# Two swaps at a time: a minibinder for an HTH asnC-type domain-containing protein

The target is an HTH asnC-type domain-containing protein, and the binder is a 92-residue minibinder.

Target sequence: MNIELDSIDLKILELLRQDSRLSHKEIGQAVHRTGQAVGARIAQLMDAGIIKNYTVAIKYEHKQFIQLFMNDQQAFIEVERLVKQYEQVDECFKVLGNACYMIVSHFDPPQLNEFIEQLSQWCRYSVETVMREIETR

Starting binder sequence: SKEEEKIAQKLSKKNKKEARKQFKSFVKTGSVLEMVQFILNSEEKNHKRIFYFLKMLLKKNKKKLKKTKRGKEFYQKFKDQQFSIYGLILDQ

This is the structural model for those sequences.
């Protein structure tokens, strides 16, 4: 159930975060373990949900952060249904704060207008349009 | 309101006592997050009951809460975040 991460697990996660295409053998060389041992640790990290999934980071031309505000149980249900219908929604979080939900998305402007029209039936919203990403290294 | 009070009163005497104890802690820390975690760690049937009971305590103690920095913070955060709190504690 609960998994406790040791220093080898943390190093494996760091290496995969930098380059997830590394083979188990390559990771094993860096952490002084066999590729088989690395593979077993990775399987455990995946089973525990520490490694969520493997995917790619896509650079889209458009990006939004959308806050949703509502006060009614039906609105919660309908918004969660709606966000699942648009593949341009990259993430949707229930948050503790002034907003009820935070959406990360990559709609182009006409598609954004359509999405907002659908959302506005159930909630108020605030759209923050990304103009530039600041690198944080 | 009257409906919120009816729901709050469904909470057992034991659970009301525990909620009052925890309310003092939330006020002392100024933490709405602690409150949400307390509610979610309880039995699902009690989520709304505890929330509305704590809301009643907030209303009854409004003047006292505003006398301290942390109490004022807790009061204001509860008011500002009540809808996101409600959404988090509702089951489907």
């Amino acid at each position: 159930m609960n998994i406790e991460l040791d220093s080898i697990d943390l190093k494996i996660l760091e290496l995969l975060r930098q380059d997830s295409r590394l083979s188990h053998k390559e990771i094993g060389q860096a952490v002084h373990r066999t590729g088989q041992a690395v593979g077993a640790r990775i399987a455990q990290l995946m089973d525990a949900g520490i490694i969520k999934n493997y995917t790619v980071a896509i650079k889209y031309e458009h990006k939004q952060f959308i806050q949703l505000f509502m006060n009614d149980q039906q609105a919660f249900i309908e918004v969660e249904r709606l966000v699942k219908q648009y593949e341009q929604v990259d993430e949707c979080f229930k948050v503790l704060g002034n907003a009820c939900y935070m959406i990360v998305s990559h709609f182009d402007p006409p598609q954004l207008n359509e999405f907002i029209e659908q959302l506005s039936q159930w909630c108020r919203y605030s759209v923050e349009t990304v103009m530039r990403e600041i690198e944080t290294r | 309101s009257k409906e919120e009070e009816k729901i709050a009163q469904k909470l057992s005497k034991k659970n009301k006592k525990e909620a009052r104890k925890q309310f003092k802690s939330f006020v002392k820390t100024g933490s709405v997050l602690e409150m949400v975690q307390f509610i979610l760690n309880s039995e699902e049937k009690n989520h709304k009951r505890i929330f509305y009971f704590l809301k009643m305590l907030l209303k009854k103690n409004k003047k006292k809460l505003k006398k301290t920095k942390r109490g004022k913070e807790f009061y204001q955060k509860f008011k500002d975040q009540q809808f996101s709190i409600y959404g988090l504690i509702l089951d489907q």

The structures here are computed, and so is every effect on binding, which comes from an interface score and not from an experiment.

Round 1. What happens when two polar side chains change together, K48->Q on helix 4 and Q81->N on helix 5? In the starting design, binder K48 only grazes target Q73, while binder Q81 rests against target G97.

Prediction: the pair is predicted to weaken binding severely, so the starting design remains the parent sequence. The model no longer settles on a reliable placement, so the new contacts can't be read. Asparagine is shorter than glutamine, which may cost reach toward G97, but the pair doesn't separate the two swaps.

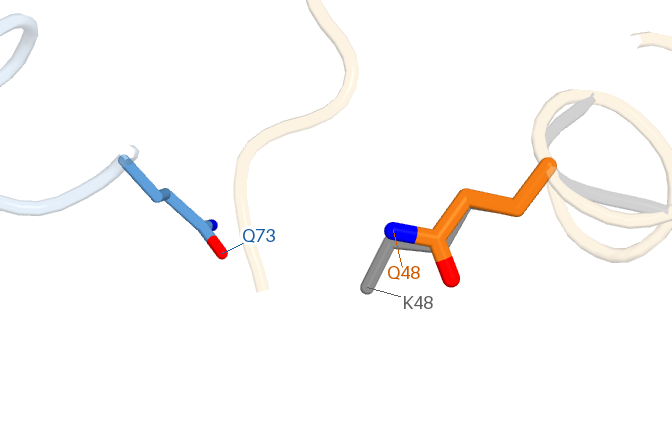
K48->Q near target Q73, with the variant laid onto the earlier design's pose; the old side chain is gray, the new one orange and the target blue. These views use one predicted model apiece and draw its polar contacts as dashes; a bond that most other predictions lack is treated as absent in the text.

Round 2. Can the binder take V32->S on helix 3 along with L88->Y on helix 5? V32 lightly brushes target L96, and L88 lies against target K94 and L96.

Prediction: this variant ranks far worse, and the parent sequence is unchanged. Its docking is too uncertain to list new contacts. A likely factor is that serine puts a polar group, and tyrosine a bulkier and more polar one, where greasy side chains had faced L96.

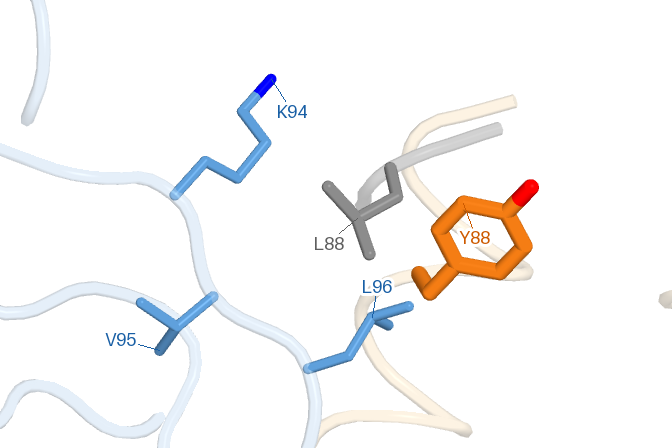
L88->Y, with target K94, V95 and L96.

Round 3. How does helix 5 respond to I85->V and L90->F? I85 makes slight contact with target L96, and L90 sits against target Q73 and F76.

Prediction: the double swap is predicted to be strongly deleterious, and the parent sequence stands. Again, no dependable arrangement emerges. Valine trims a little bulk and phenylalanine adds a ring, so a change in fit is plausible, though which swap matters is unresolved.

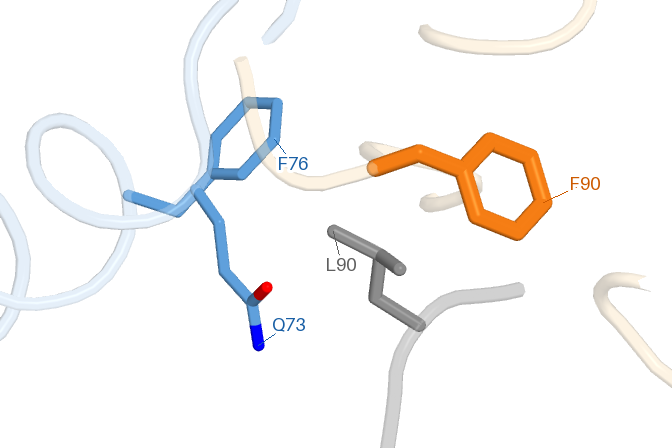
L90->F beside target Q73 and F76, with the variant laid onto the earlier design's pose.

Round 4. What does an aromatic ring do at position 81? The swaps are Q81->F and I89->L, both on helix 5. Q81 touches target G97, while I89 has no lasting contact with the target.

Prediction: the pair is predicted to improve binding, and F81 and L89 are carried into the new parent sequence. F81 now covers target L96, G97 and N98, while L89 still touches nothing on the target. Elsewhere, binder I85 settles against L96, and binder D91 reaches target K94 but also sits near the like-charged target E80. The larger, greasier F81 probably helps, though I89->L came with it.

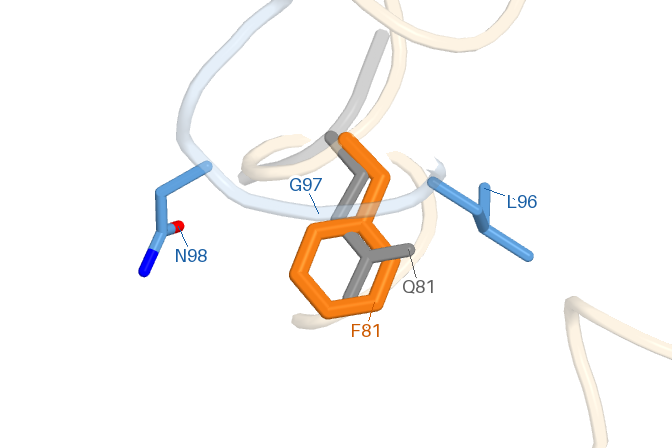
Q81->F, with target L96, G97 and N98.

Round 5. Can a larger aromatic replace Y86 while L90 becomes more flexible? The swaps are Y86->W and L90->M on helix 5. Y86 hydrogen-bonds to target Q73 and lies against Q73 and F76, the same residues that L90 contacts.

Prediction: the change is predicted to be neutral, and the parent sequence is kept. W86 stays against Q73 and F76 but loses the hydrogen bond, and M90 no longer holds a lasting contact. Tryptophan's broad aromatic surface may offset some of what is lost.

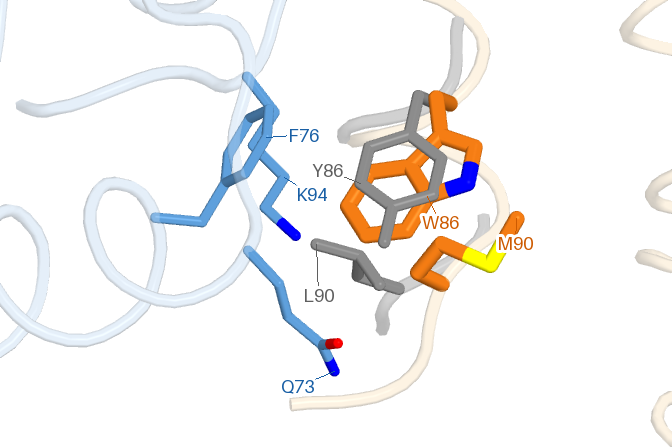
Y86->W and L90->M, with target Q73, F76 and K94.

Round 6. What if D80->H and F81->N are made side by side on helix 5? D80 skims target G97 and N98, and F81 covers L96, G97 and N98.

Prediction: the variant scores far below the parent sequence, which is retained. The predicted complex loses its definition, so nothing can be said about fresh contacts. Asparagine is smaller and more polar than phenylalanine, a probable loss next to L96, but D80->H also removes a negative charge.

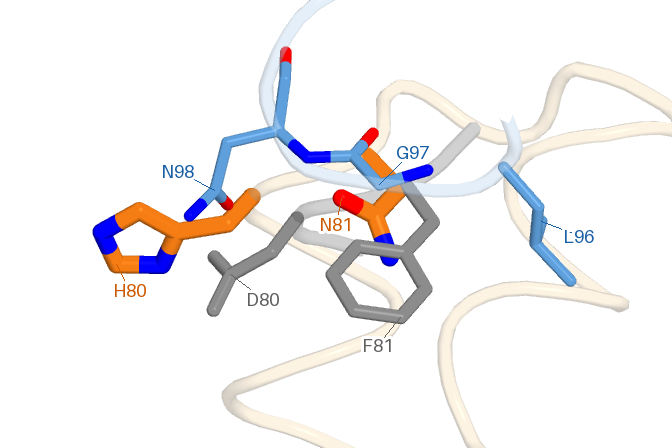
F81->N and D80->H near target L96, G97 and N98, with the variant laid onto the earlier design's pose.

Round 7. Does helix 5 need both of its phenylalanines here? The swaps are F81->Q, which restores the starting residue, and F83->N. F81 covers target L96, G97 and N98, and F83 sits against target N71.

Prediction: binding is predicted to be essentially unchanged, and the parent sequence keeps both phenylalanines. Q81 retains only G97, while N83 still meets N71. The lost contacts alone don't explain so flat a result. Perhaps the polar replacements suit the polar N71 and the exposed G97 backbone well enough.

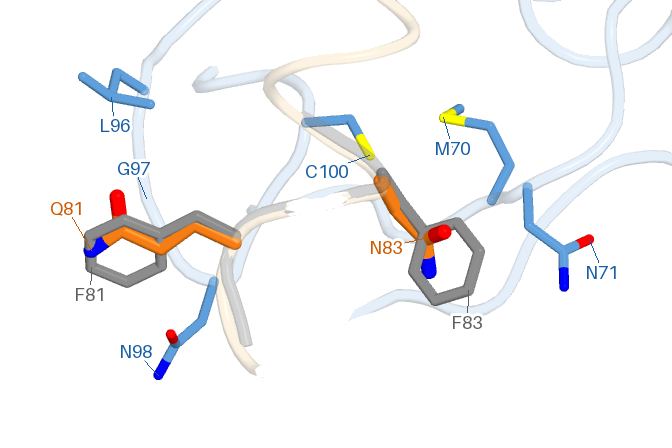
F81->Q and F83->N, with target M70, N71, L96, G97, N98 and C100.

Round 8. Can greasy side chains stand in for polar ones in S84->L and D91->F, both on helix 5? The side chain of S84 hydrogen-bonds to the backbone of target G97 and touches C100. D91 forms a salt bridge with target K94, despite lying near the like-charged target E80.

Prediction: the pair is predicted to impair binding badly, and the parent sequence survives. The model finds no convincing bound arrangement. Leucine can't make serine's hydrogen bond, and phenylalanine can't pair its charge with K94, so either loss could contribute.

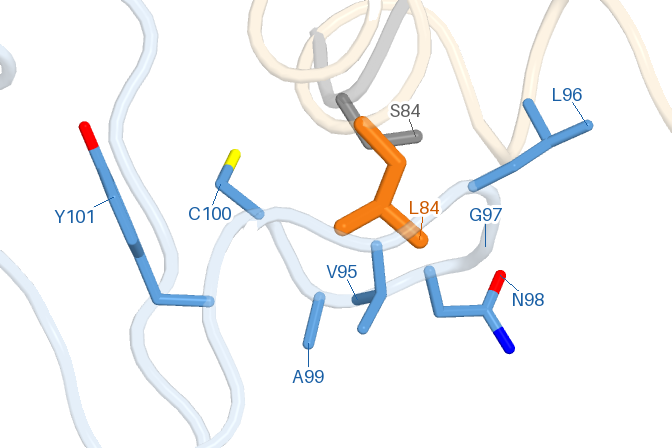
S84->L near target V95, L96, G97, N98, A99, C100 and Y101, with the variant laid onto the earlier design's pose.

Round 9. What do two conservative swaps on helix 5 do, K77->R and I85->V? K77 has no lasting target contact, and I85 sits against target L96.

Prediction: the variant ranks better, so R77 and V85 join the parent sequence. R77 still makes no lasting contact, and V85 keeps L96. On helix 3, V32 now meets G97, while I39 and L40 reach L96. In exchange, L33 leaves L96, and F81 keeps G97 but gives up L96 and N98. Valine's smaller size may allow this resettling. I85->V also appeared in round 3's poor pair, so its effect depends on its partner, its background or both.

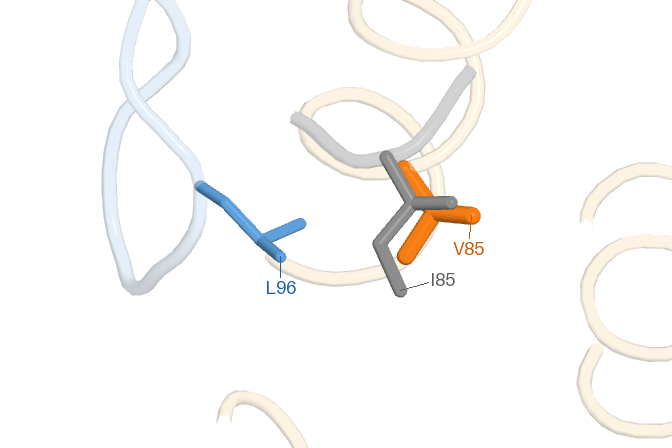
I85->V beside target L96.

Round 10. How much rests on the acid at position 80? The swaps are D80->G and L90->M on helix 5. In the current parent sequence, D80 forms a salt bridge with target R124 and touches F69, while L90 sits against F76.

Prediction: this is predicted to be highly deleterious, and the parent sequence doesn't change. No trustworthy interface remains to inspect. Glycine has no side chain to carry a charge to R124, which is a reasonable suspect. L90->M was part of a neutral pair in round 5, but that was in an earlier background.

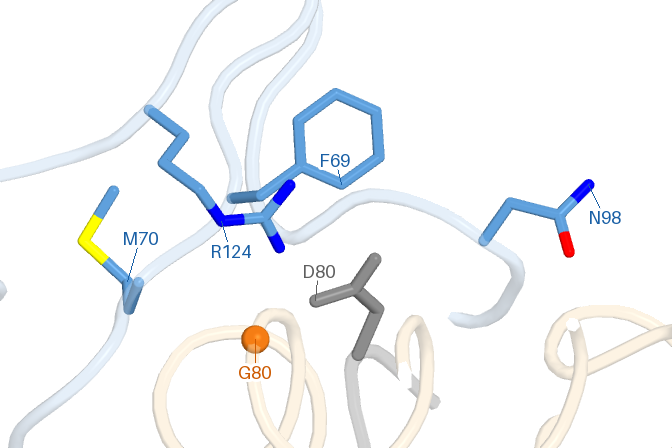
D80->G near target F69, M70, N98 and R124, with the variant laid onto the earlier design's pose.

Round 11. What follows from adding polarity on both helices, with L40->H on helix 3 and F81->Y on helix 5? L40 lies against target L96, and F81 against G97.

Prediction: the variant scores far below the parent sequence, which holds its place. H40 has no lasting target contact, whereas Y81 touches L96, G97 and N98. L33 returns to L96, and L88 meets K94 and L96, but V32 loses G97, I39 loses L96 and D80 loses F69. Histidine is more polar than leucine and probably suits L96 less well.

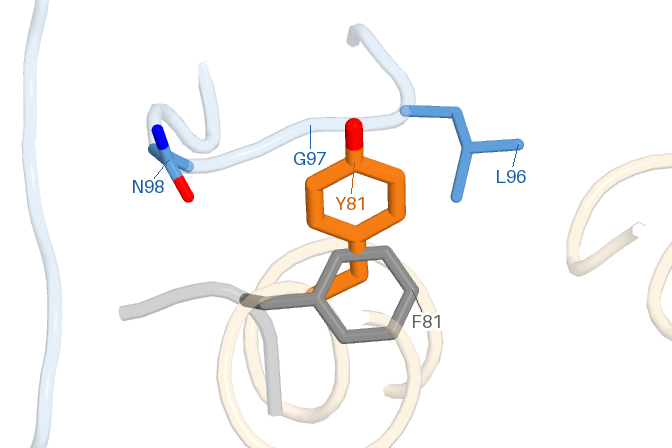
F81->Y, with target L96, G97 and N98.

Round 12. Can flexible side chains fill in at L40->M on helix 3 and F83->Q on helix 5? L40 touches target L96, and F83 now spans M70, N71 and D72.

Prediction: binding is predicted to weaken greatly, and the parent sequence remains. The bound arrangement becomes too doubtful to interpret. Glutamine lacks phenylalanine's greasy ring, which may matter beside M70. Methionine is still greasy, but its part in the loss can't be excluded.

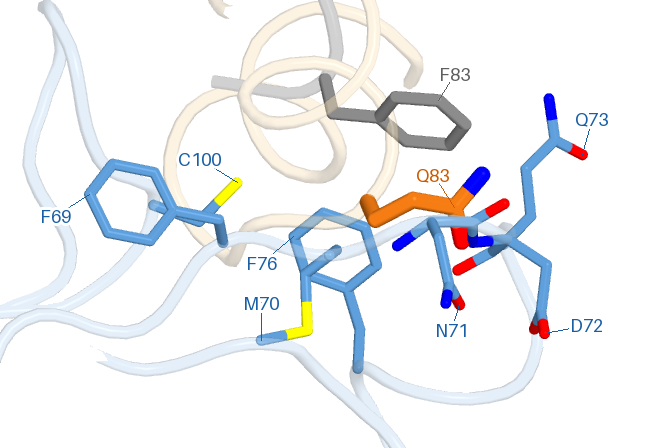
F83->Q near target F69, M70, N71, D72, Q73, F76 and C100, with the variant laid onto the earlier design's pose.

Round 13. How does the current parent sequence take F83->N, now paired with Q76->G? Both sit on helix 5. Q76 makes only faint contact with target R124, while F83 lies against M70, N71 and D72.

Prediction: the pair ranks far worse, and the parent sequence is kept. The model can't place this variant with confidence. F83->N was in a neutral pair in round 7, but F83 has since gained neighbors, so it may have more to lose. Glycine also tends to loosen helices, which leaves the cause shared or unknown.

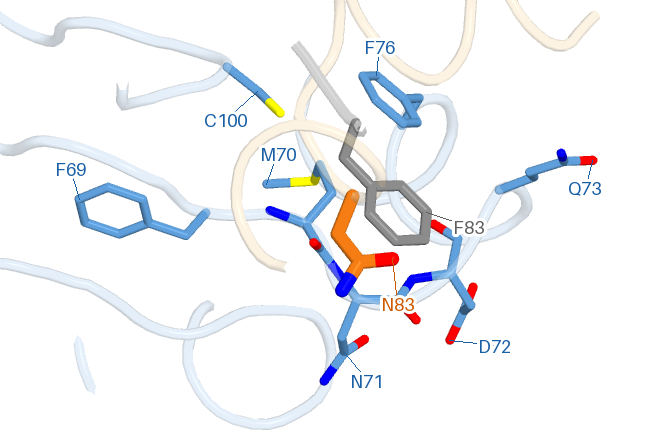
F83->N near target F69, M70, N71, D72, Q73, F76 and C100, with the variant laid onto the earlier design's pose.

Round 14. Is there room for more bulk in S84->I and G87->F on helix 5? S84 touches target L96 and C100, and its side chain hydrogen-bonds to the backbone of G97. G87 uses its own backbone to hydrogen-bond to target K94.

Prediction: the swaps are predicted to be severely deleterious, leaving the parent sequence as it was. A stable reading of the interface is lost. Isoleucine can't replace serine's hydrogen bond, and phenylalanine brings a large side chain where glycine had none, so both are plausible contributors.

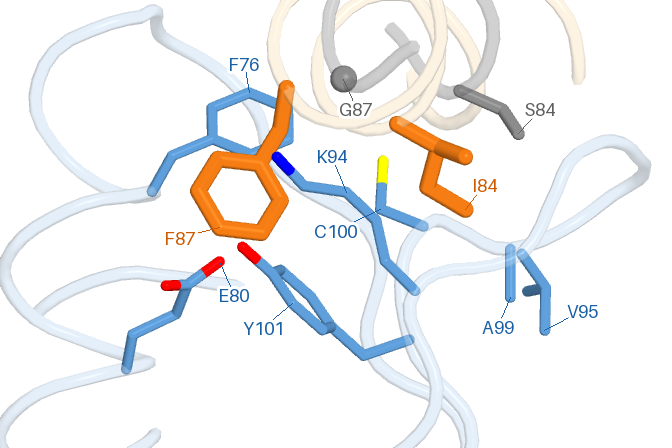
S84->I and G87->F near target F76, E80, K94, V95, A99, C100 and Y101, with the variant laid onto the earlier design's pose.

Round 15. What if one aromatic goes and another grows, through F83->I and Y86->W on helix 5? F83 contacts target M70, N71 and D72. Y86 hydrogen-bonds to Q73 and lies against Q73 and F76.

Prediction: the variant is predicted to bind much more weakly, and the parent sequence persists. Its new contacts can't be assigned reliably. Isoleucine is greasy but has no ring, so it may cover this patch less well. Y86->W was neutral alongside L90->M in round 5, though the background has changed since.

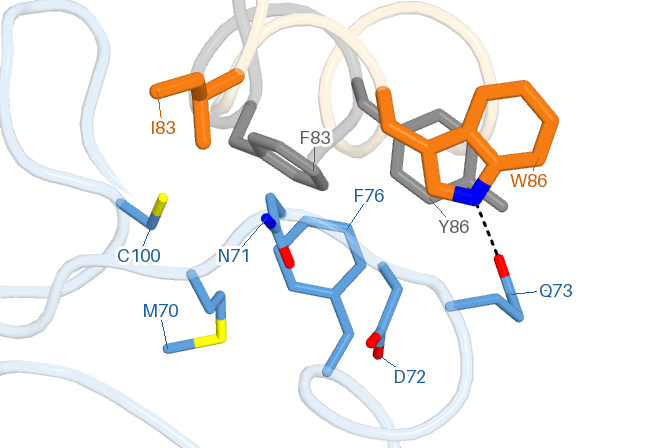
F83->I and Y86->W, with target M70, N71, D72, Q73, F76 and C100.

Round 16. How do V85->M and Y86->H, neighbors on helix 5, affect the interface? V85 sits against target L96, while Y86 hydrogen-bonds to Q73 and touches Q73 and F76.

Prediction: the pair scores far below the parent sequence, which is not replaced. The prediction offers no firm binding arrangement. Histidine's ring is smaller and more polar than tyrosine's, and methionine is longer than valine. Either mismatch could matter.

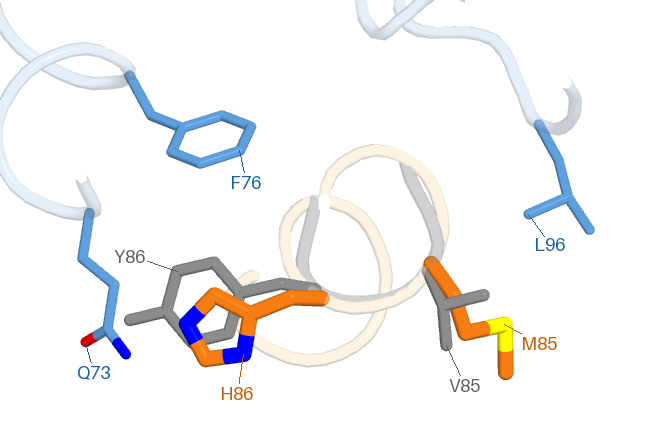
Y86->H and V85->M, with target Q73, F76 and L96.

Round 17. Can swaps away from the contact surface matter? S31->D lies in a loop and Y75->M on helix 5, and neither original residue has a lasting target contact.

Prediction: the variant is predicted to strengthen binding, and D31 and M75 enter the parent sequence. Neither new residue gains a lasting contact with the target, so the contacts don't explain the improvement.

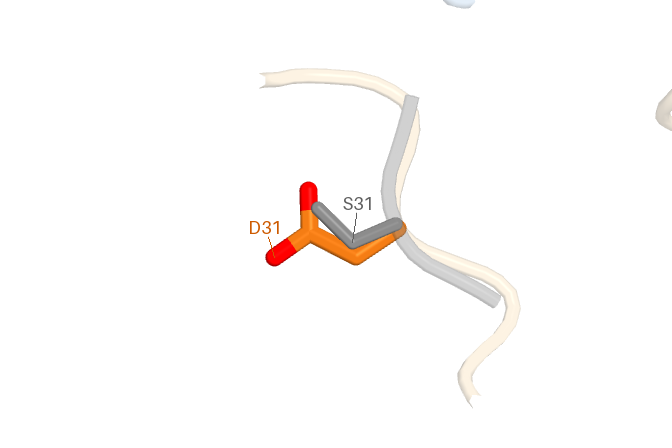
S31->D, with no target residue close enough to be drawn.

Round 18. What happens when polarity is traded between helices, with V36->S on helix 3 and S84->M on helix 5? V36 rests against target L96. S84 touches L96 and C100, and its side chain hydrogen-bonds to the backbone of G97.

Prediction: the exchange is predicted to impair binding drastically, and the parent sequence is untouched. No credible set of new contacts results. Serine is less greasy than valine beside L96, and methionine can't make the hydrogen bond to G97, so both changes run against the local chemistry.

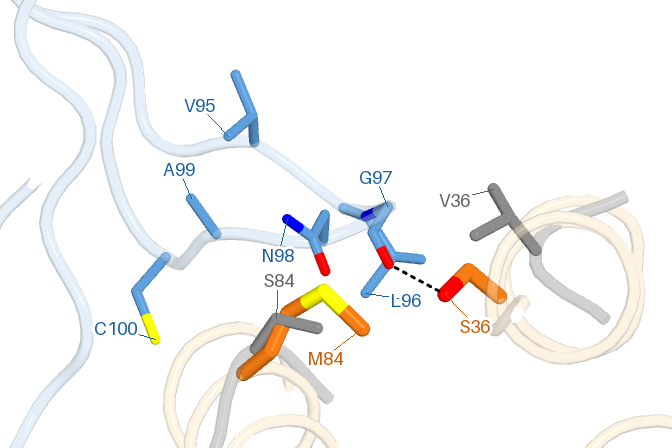
S84->M and V36->S, with target V95, L96, G97, N98, A99 and C100.

The overall best is the round 17 design, which carries S31->D, Y75->M, K77->R, Q81->F, I85->V and I89->L. It is predicted to bind far better than the starting design.

Final binder sequence: SKEEEKIAQKLSKKNKKEARKQFKSFVKTGDVLEMVQFILNSEEKNHKRIFYFLKMLLKKNKKKLKKTKRGKEFMQRFKDFQFSVYGLLLDQ

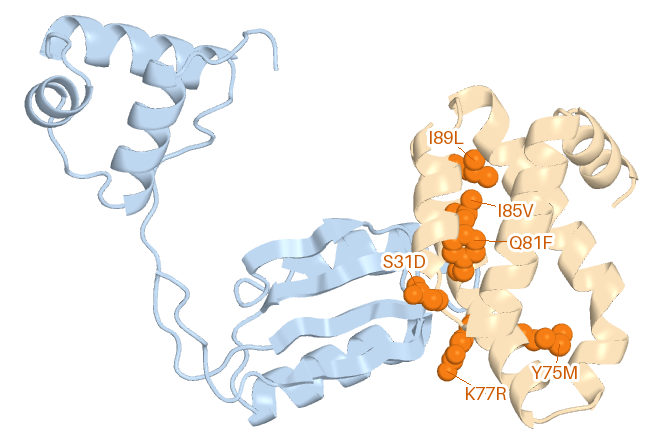
The whole final complex, with the target pale blue, the binder pale orange and the side chains that differ from the start shown as orange spheres.

What this target wants from a binder

The predictions favor a helix 5 that mixes aromatic, polar and acidic side chains, braced by a greasy helix 3. Because every round changed two residues, these lessons describe pairs, not proven single effects.

On helix 3, V32, V36, I39 and L40 gather around target L96 and G97. Small or medium greasy side chains are favored here. Serine at 32 or 36 and histidine or methionine at 40 all appeared in pairs that fared far worse.

On helix 5, S84 has the most consistent record: leucine, isoleucine and methionine all appeared in poor pairs, and none can make its hydrogen bond to G97. Acids are favored at 80 and 91, where they face target R124 and K94. Glycine is favored at 87, where phenylalanine did poorly.

Phenylalanine is favored at 81, although glutamine was tolerated once; asparagine is best avoided. At 83, phenylalanine suits the M70, N71 and D72 patch of the later design, even though asparagine was tolerated earlier. Tyrosine at 86 and leucine at 90 serve Q73 and F76. Tryptophan and methionine there were neutral together, but each later appeared in a poor pair. Valine at 85 fits the best design beside L96.

Finally, positions 31, 75, 77 and 89 changed in improved designs without touching the target, so residues outside the interface deserve testing too, even when contacts can't explain their effect.